Q: What chemical problem does this site on the Clostridiaceae UbiE/COQ5 family methyltransferase pose?

A: A binder has to satisfy the backbone hydrogen bonds of an exposed strand, cover a neighbouring hydrophobic patch and accommodate an acidic loop. All structures and effects of sequence changes described here are computed, not measured.

Q: The target sequence is: MNQREFFNRLAPIWDQITKHDEGKINKILNLIDIKENLNILDVGCGTGILESFLLKYNPKSITAVDISEKMIEVAKSKYQNPKIIFLAQDIMEHKGIYDLIIIYSAYPHFYDKEALIKHLSNMLTNGGKLVVAHSDSREKINSVHSRHEEVKEDRLPPAIETANLFSKYLYVDLLVDNEEIYIVSGRK

The starting 65-residue minibinder is: SVEEVEEKILSSVKDPKQRKILKKLIKSWRKNGRLKVILDSKEKYAADFRNDGGKNSATLLSSSQ

A model of the two together, with the target as the first chain:
């Protein structure tokens, strides 16, 4: 069973089996210093956990993309806000221009991380930001993935290594890899 | 000093390859104008490198004394 099929199966119960620490999400968003009136891309949005937090920054728009159609179905059912557009699409086929691109709790599932970062960086405005973030430690995320055949190879690398990939296309301005959260942020 | 903050944050990274990468990232912050690094939940190894009007500075935040 591939990742798309795996997450499609989990989508109906995803919000029940995943716990989201709102304090850590808010800490992440404060650390990356989100401004108002941004066009935002949420990469690997799942059932839309991040959108309610992003709306608090009065964005111009939020585009939320996930390859799982069932995740997108759930996300659409939770949000009736004209600022948010949900797309069931392969992110590598997506085109747009954004001030902020966030990969929240999805980065390990992308196979060719350099191709992803290059693709996303080309969609940033001048001075725009690309962010990879998780509200859990790298060790816990990798431990959880190791228990499931469908995602056991989906490893979250040390943030320093992710920052190295960012640095080929962006200027890294934030690097967090501790027992609570994981963040890499870079600006164009 | 910037060199003292750099040395402290680099010492928190035990893997030689990762330490080399971090040193390279710290070197590049002058173009970016800022780099903040947090490698401990209590900010034991948090460093904030800045370029303000051409003046380079760094602050080391430690919860451990």
């Amino acid at each position: 069973m591939n990742q798309r099929e795996f997450f499609n199966r989990l989508a109906p119960i995803w919000d029940q089996i995943t716990k989201h620490d709102e304090g850590k999400i808010n800490k992440i968003l404060n650390l990356i210093d989100i401004k108002e009136n941004l066009n935002i891309l949420d990469v690997g949005c799942g059932t839309g956990i991040l959108e309610s937090f992003l709306l608090k920054y009065n964005p111009k728009s939020i585009t939320a993309v996930d390859i799982s159609e069932k995740m997108i179905e759930v996300a659409k059912s939770k949000y009736q806000n004209p600022k948010i557009i949900f797309l069931a699409q392969d992110i590598m086929e997506h085109k747009g221009i954004y001030d902020l691109i966030i990969i929240y709790s999805a980065y390990p599932h992308f196979y060719d991380k350099e191709a992803l970062i290059k693709h996303l960086s080309n969609m940033l405005t001048n001075g725009g930001k690309l962010v990879v973030a998780h509200s859990d430690s790298r060790e816990k995320i990798n431990s959880v993935h190791s228990r499931h055949e469908e995602v056991k190879e989906d490893r979250l690398p040390p943030a320093i290594e992710t920052a190295n990939l960012f640095s080929k296309y962006l200027y890294v301005d934030l690097l967090v890899d501790n027992e609570e959260i994981y963040i890499v942020s870079g600006r164009k | 000093s910037v060199e003292e903050v750099e040395e402290k944050i680099l010492s928190s990274v035990k893997d030689p390859k990762q330490r080399k990468i971090l040193k390279k990232l710290i070197k590049s912050w002058r173009k970016n104008g800022r780099l903040k690094v947090i490698l401990d939940s209590k900010e034991k190894y948090a460093a904030d490198f800045r370029n303000d009007g051409g003046k380079n500075s760094a602050t080391l935040l430690s919860s451990s004394q």

How do they meet?

A: Binder Lys36 and Ile38 pair backbones with target Asp173, Leu175 and Asp177, while the binder's second helix covers target Ile160, Ala163 and Val172. Each round alters the template, meaning the best design so far.

Q: If Q18E were made, would predicted binding suffer?

A: No, it is predicted to improve, and Q18E enters the template. Like the glutamine, binder Glu18 rests against target Pro158 and Ile160, though it brings a like charge near target Glu161. Elsewhere, binder Lys31 leaves target Tyr171, and binder Ser41 gains a backbone hydrogen bond to target Glu179, so the benefit may be indirect.

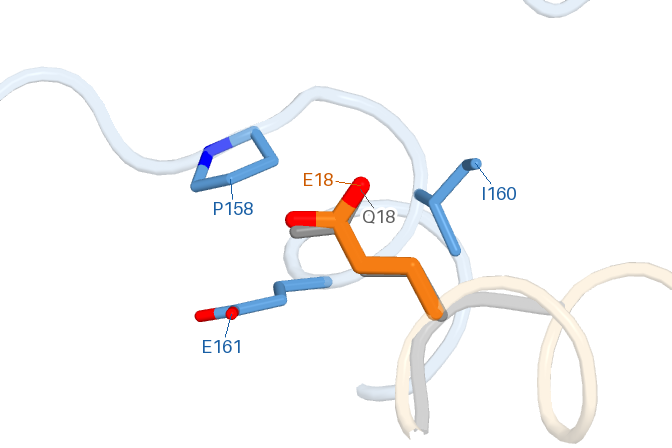
Q18E beside target Pro158, Ile160 and Glu161, with the old side chain gray, the new one orange and target residues blue. Only one of the repeated predictions is pictured each time, with dashes for its possible hydrogen bonds; the text counts only contacts that most of the models share.

Q: Does the D40S variant bind less or more avidly than the template?

A: Less avidly, by prediction. Binder Asp40 only brushes target Asn178 and Glu179. Serine adds a hydrogen bond to Glu179, but binder Ser41 stops packing against target Glu179 and Glu180, apparently a poor trade.

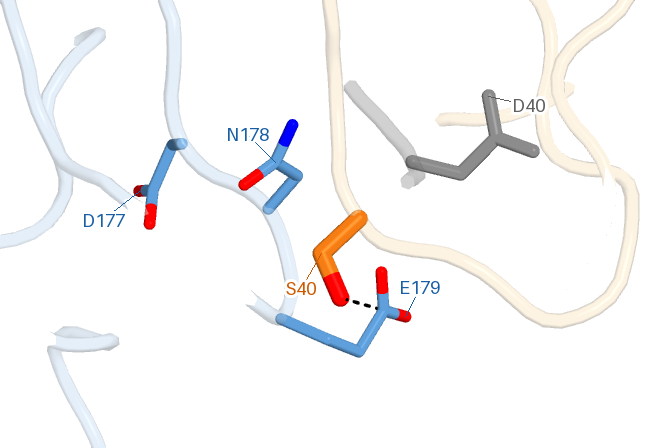
D40S near target Asp177, Asn178 and Glu179.

Q: Would N32Q+I38L strengthen the binder's grip?

A: No, the modelled grip weakens. Binder Gln32 still meets target Tyr171, and binder Leu38 preserves the strand pairing. However, binder Ser41 loses its backbone bond to target Glu179 while gaining contact with Asn178. Neither change can be blamed alone.

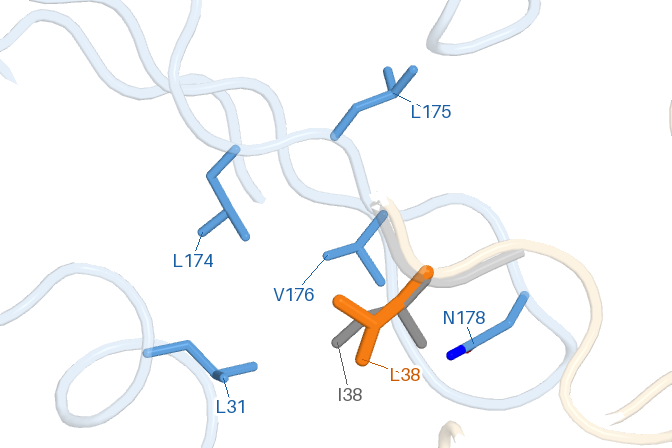
I38L among target Leu174, Leu175 and Val176.

Q: After K24H+D40W, does the binder attach better?

A: No, it is predicted to attach far less well. Binder Lys24 hydrogen-bonds to target Asn164, whereas histidine finds no lasting partner. Binder Trp40 lies against target Asn178 and Glu179, and binder Leu39 gains contact with target Asp177, but binder Ser41 loses a hydrogen bond and its packing on the acidic loop. Either change could be costly.

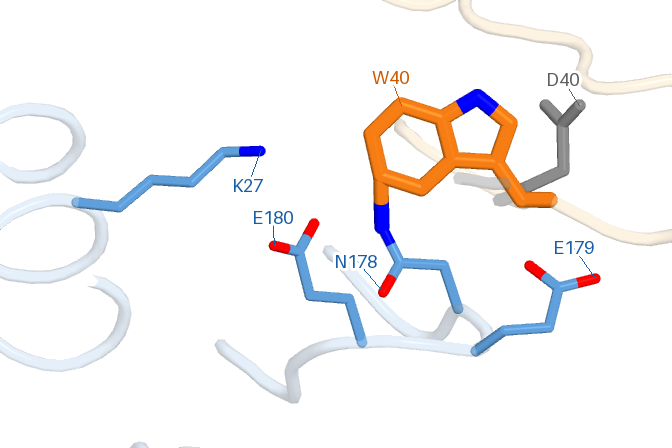
D40W near target Asn178, Glu179 and Glu180.

Q: Relative to the template, is S12A+K20E a tighter or looser binder?

A: Tighter, as computed, and both changes are kept. Neither position contacts the target consistently, before or after, so contacts do not explain the gain. Alanine generally suits a helix better than serine, which might help the binder's fold.

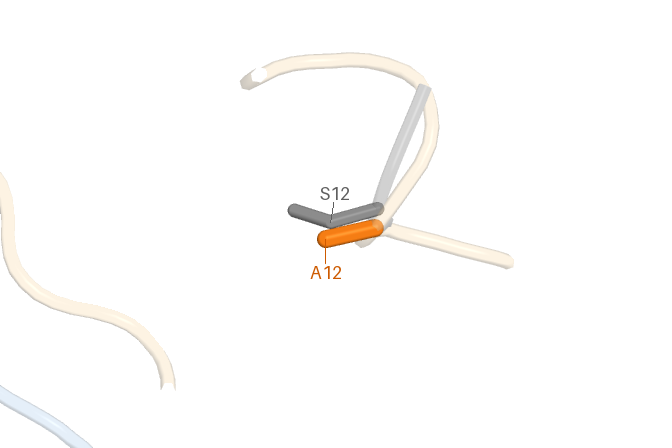
S12A, with no target residue close enough to draw.

Q: If L35I+K36R were made, would binding suffer?

A: No, it is expected to hold steady, and the template stays as it is. Binder Ile35 covers target Val172 and Asp173 as leucine does. Binder Arg36 keeps the strand pairing and adds a hydrogen bond to the backbone of target Leu31, without evident net benefit.

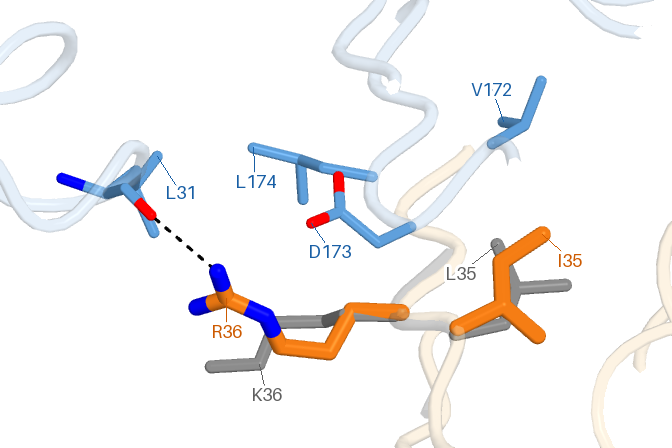
L35I+K36R with target Leu31, Val172, Asp173 and Leu174.

Q: Does K36I+S41N bind less or more avidly?

A: Less avidly, the prediction says. Binder Ile36 retains the backbone pairing and the contact with target Leu174. Binder Asn41 keeps the backbone bond to target Glu179 but lacks serine's additional hydrogen bond. That loss may matter, as may removing a positive charge near target Asp173.

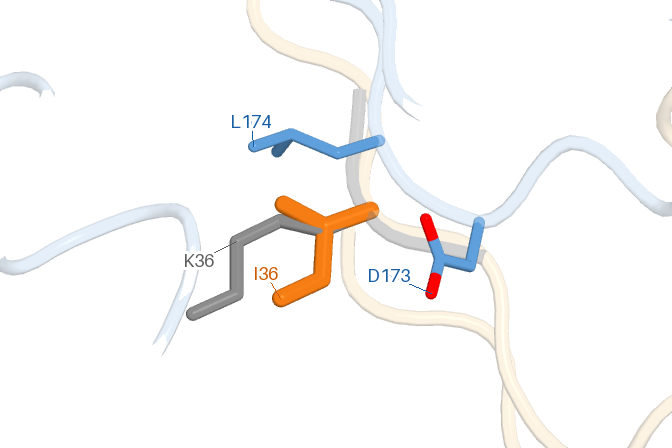
K36I beside target Asp173 and Leu174.

Q: Would D40E strengthen the grip?

A: No, the predicted grip weakens greatly. Binder Glu40 gains a backbone bond with target Asp177 and presses against Asn178 and Glu179, bringing like charges together. Binder Ser41 loses its hydrogen bonds and packing with target Glu179. One extra methylene seems enough to upset this loop.

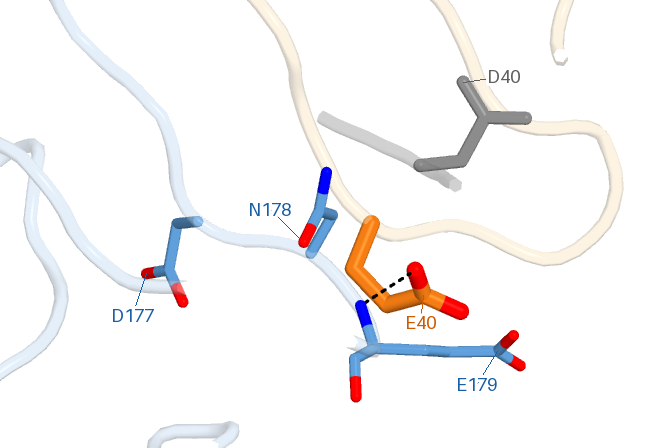
D40E beside target Asp177, Asn178 and Glu179.

Q: After L39K+D40Y, does the binder attach better than before?

A: No, computed attachment is much poorer. In the template, binder Leu39 and Asp40 only graze the target's strand and acidic loop. The variant cannot be placed reliably, so there are no new contacts to interpret.

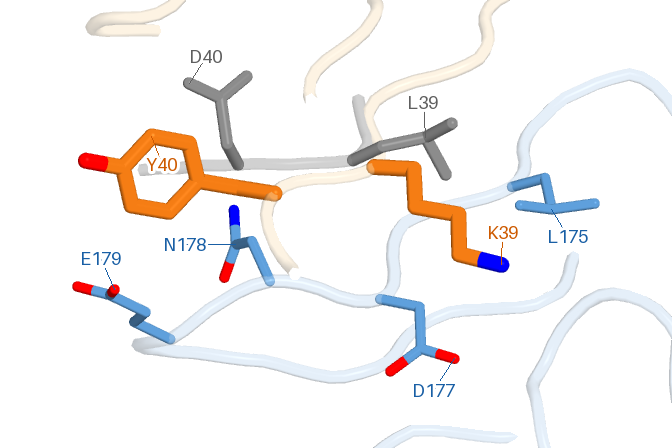
L39K+D40Y with target Leu175, Asp177, Asn178 and Glu179.

Q: Is L25H tighter or looser than the template?

A: Looser, by prediction. Binder Leu25 sits against target Val172, and histidine touches both that residue and Ala163. Despite the added contact, a polar ring probably suits this nonpolar patch less well than leucine.

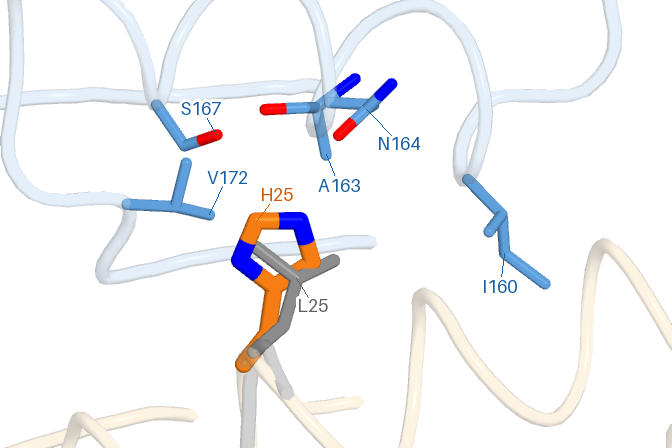
L25H facing target Ile160, Ala163 and Val172.

Q: If D40R were made, would binding suffer?

A: Yes, predicted binding suffers badly. A positive charge might seem suited to this acidic surface, yet binder Arg40 only skims target Glu139, Asp177, Asn178 and Glu179. Binder Ser41 again loses its packing on the loop, and binder Leu22 loses target Ile160.

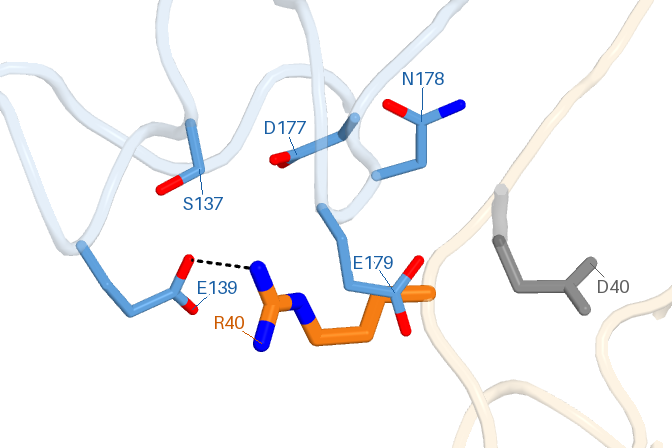
D40R near target Glu139, Asp177, Asn178 and Glu179.

Q: Does W29F+S64N bind less or more avidly?

A: More avidly, as modelled, and both changes join the template. Binder position 29 lies in the second helix and position 64 near the chain's end. Neither has a persistent target contact in either version, which leaves the gain unexplained.

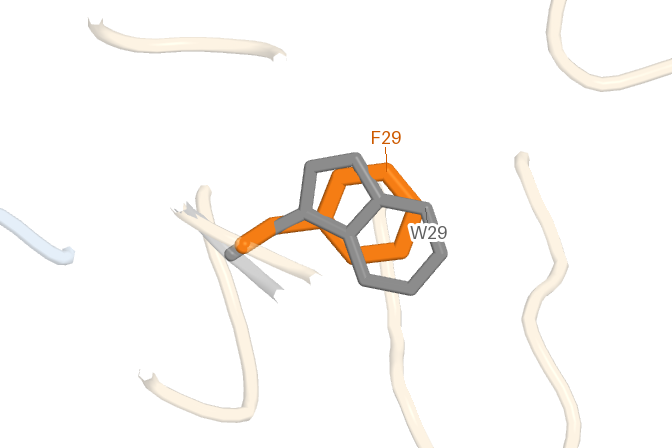
W29F, with no target residue near enough to show.

Q: Would E18I+D40Y strengthen the grip?

A: No, the expected grip is far weaker. Binder Ile18 touches target Ile160 and Glu161 without glutamate's like charge, but gives up Pro158. Binder Tyr40 gains a backbone bond with target Asp177, while binder Ser41 loses its hydrogen bonds to target Glu179 and binder Val13 leaves target Ile160. The loop disruption resembles that with D40E, though both changes may contribute.

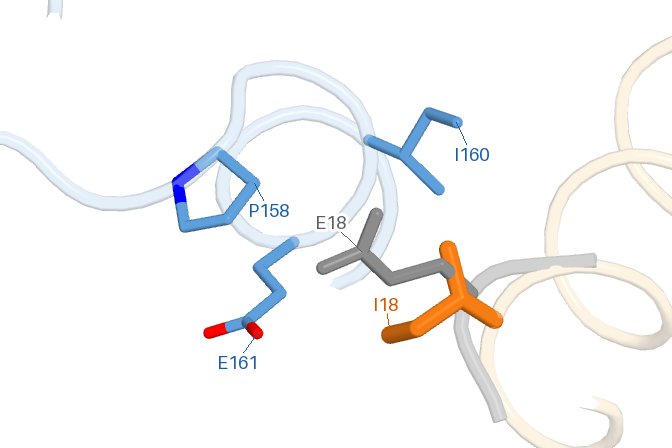
E18I beside target Pro158, Ile160 and Glu161.

Q: After V37Y+L39K, does the binder attach better?

A: No, it is predicted to attach much less well. Binder Tyr37 meets target Leu175 more fully than valine does, and binder Lys39, like the leucine, makes only glancing contact. Meanwhile, binder Val13, Glu18 and Ser41 lose target Ile160, Pro158 and Glu180 respectively, suggesting a shift across the interface.

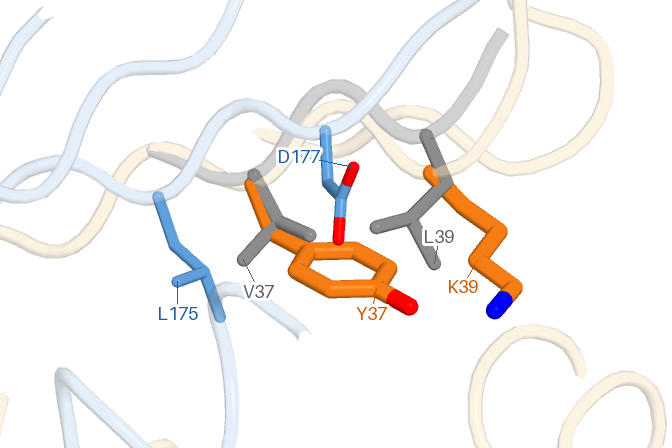
V37Y+L39K beside target Leu175 and Asp177.

Q: Is R34I+I38L a tighter or looser binder?

A: Far looser, as computed. Binder position 34 stays at the fringe of target Val172 and Asp173. Binder Leu38 still contacts target Val176 but loses the backbone bond to Asp177. Both rounds containing I38L fare worse, perhaps because beta-branched isoleucine better supports a strand, but neither isolates it.

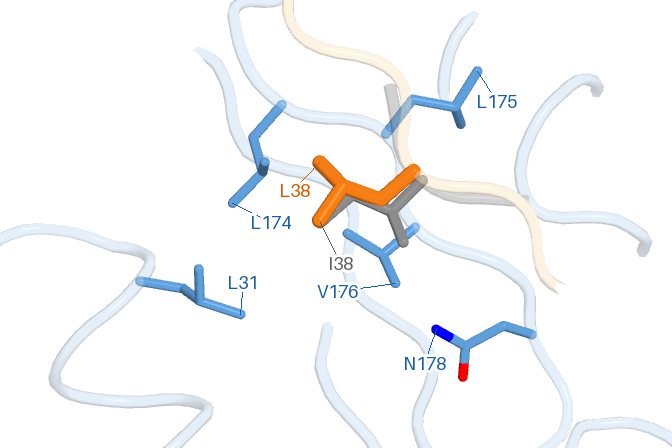
I38L near target Leu174, Leu175 and Val176.

Q: If E43G were made, would binding suffer?

A: No, predicted binding improves, and the change is kept. Neither glutamate nor glycine at this binder loop position holds a target contact. Less negative charge against an acidic site, or a freer backbone, might help, but the contacts do not say.

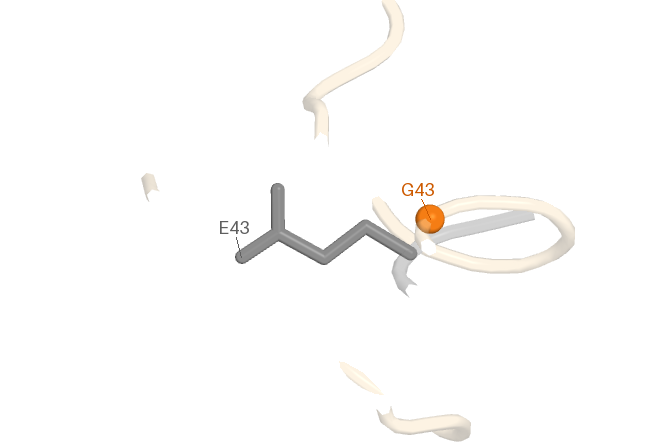
E43G, with no target residue within drawing distance.

Q: Which design comes out best overall?

A: The one carrying S12A+Q18E+K20E+W29F+E43G+S64N. It is predicted to bind far better than the start, with a confidently modelled interface.

Its sequence is: SVEEVEEKILSAVKDPKEREILKKLIKSFRKNGRLKVILDSKGKYAADFRNDGGKNSATLLSSNQ

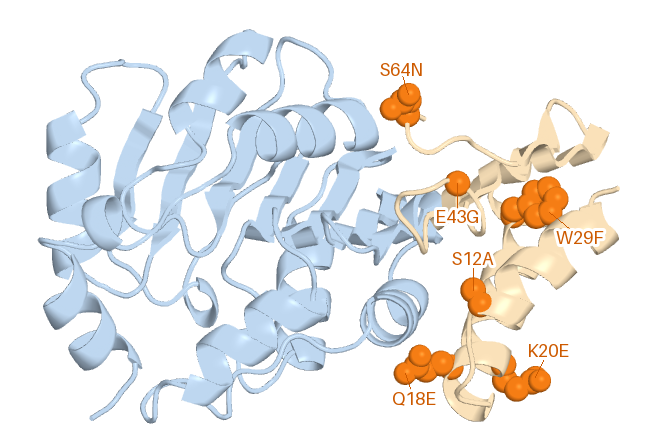
The final complex, with the target pale blue, the binder pale orange and side chains that differ from the start as orange spheres.

Q: What does this target want from a binder?

A: The predictions favor nonpolar binder side chains at Val13, Ile21 and Leu22 around target Ile160, and at Leu25 over target Ala163 and Val172. At the margins, binder Glu18 lies against target Pro158 and binder Asn32 against target Tyr171.

Along the strand, they favor backbone pairing through binder positions 36 and 38, with isoleucine retained at 38. An aliphatic residue at 35 and a long basic one at 36 serve about equally in both combinations tried. At the acidic loop, they favor binder Ser41 hydrogen-bonded to target Glu179, with binder Asp40 beside it.

They disfavor histidine at binder position 25, the pairs containing L39K or I38L, and every tested replacement of Asp40, where a new local contact often comes at Ser41's expense. Most retained changes lie outside the direct contacts, so the predictions favor preserving this interface while varying the residues around it.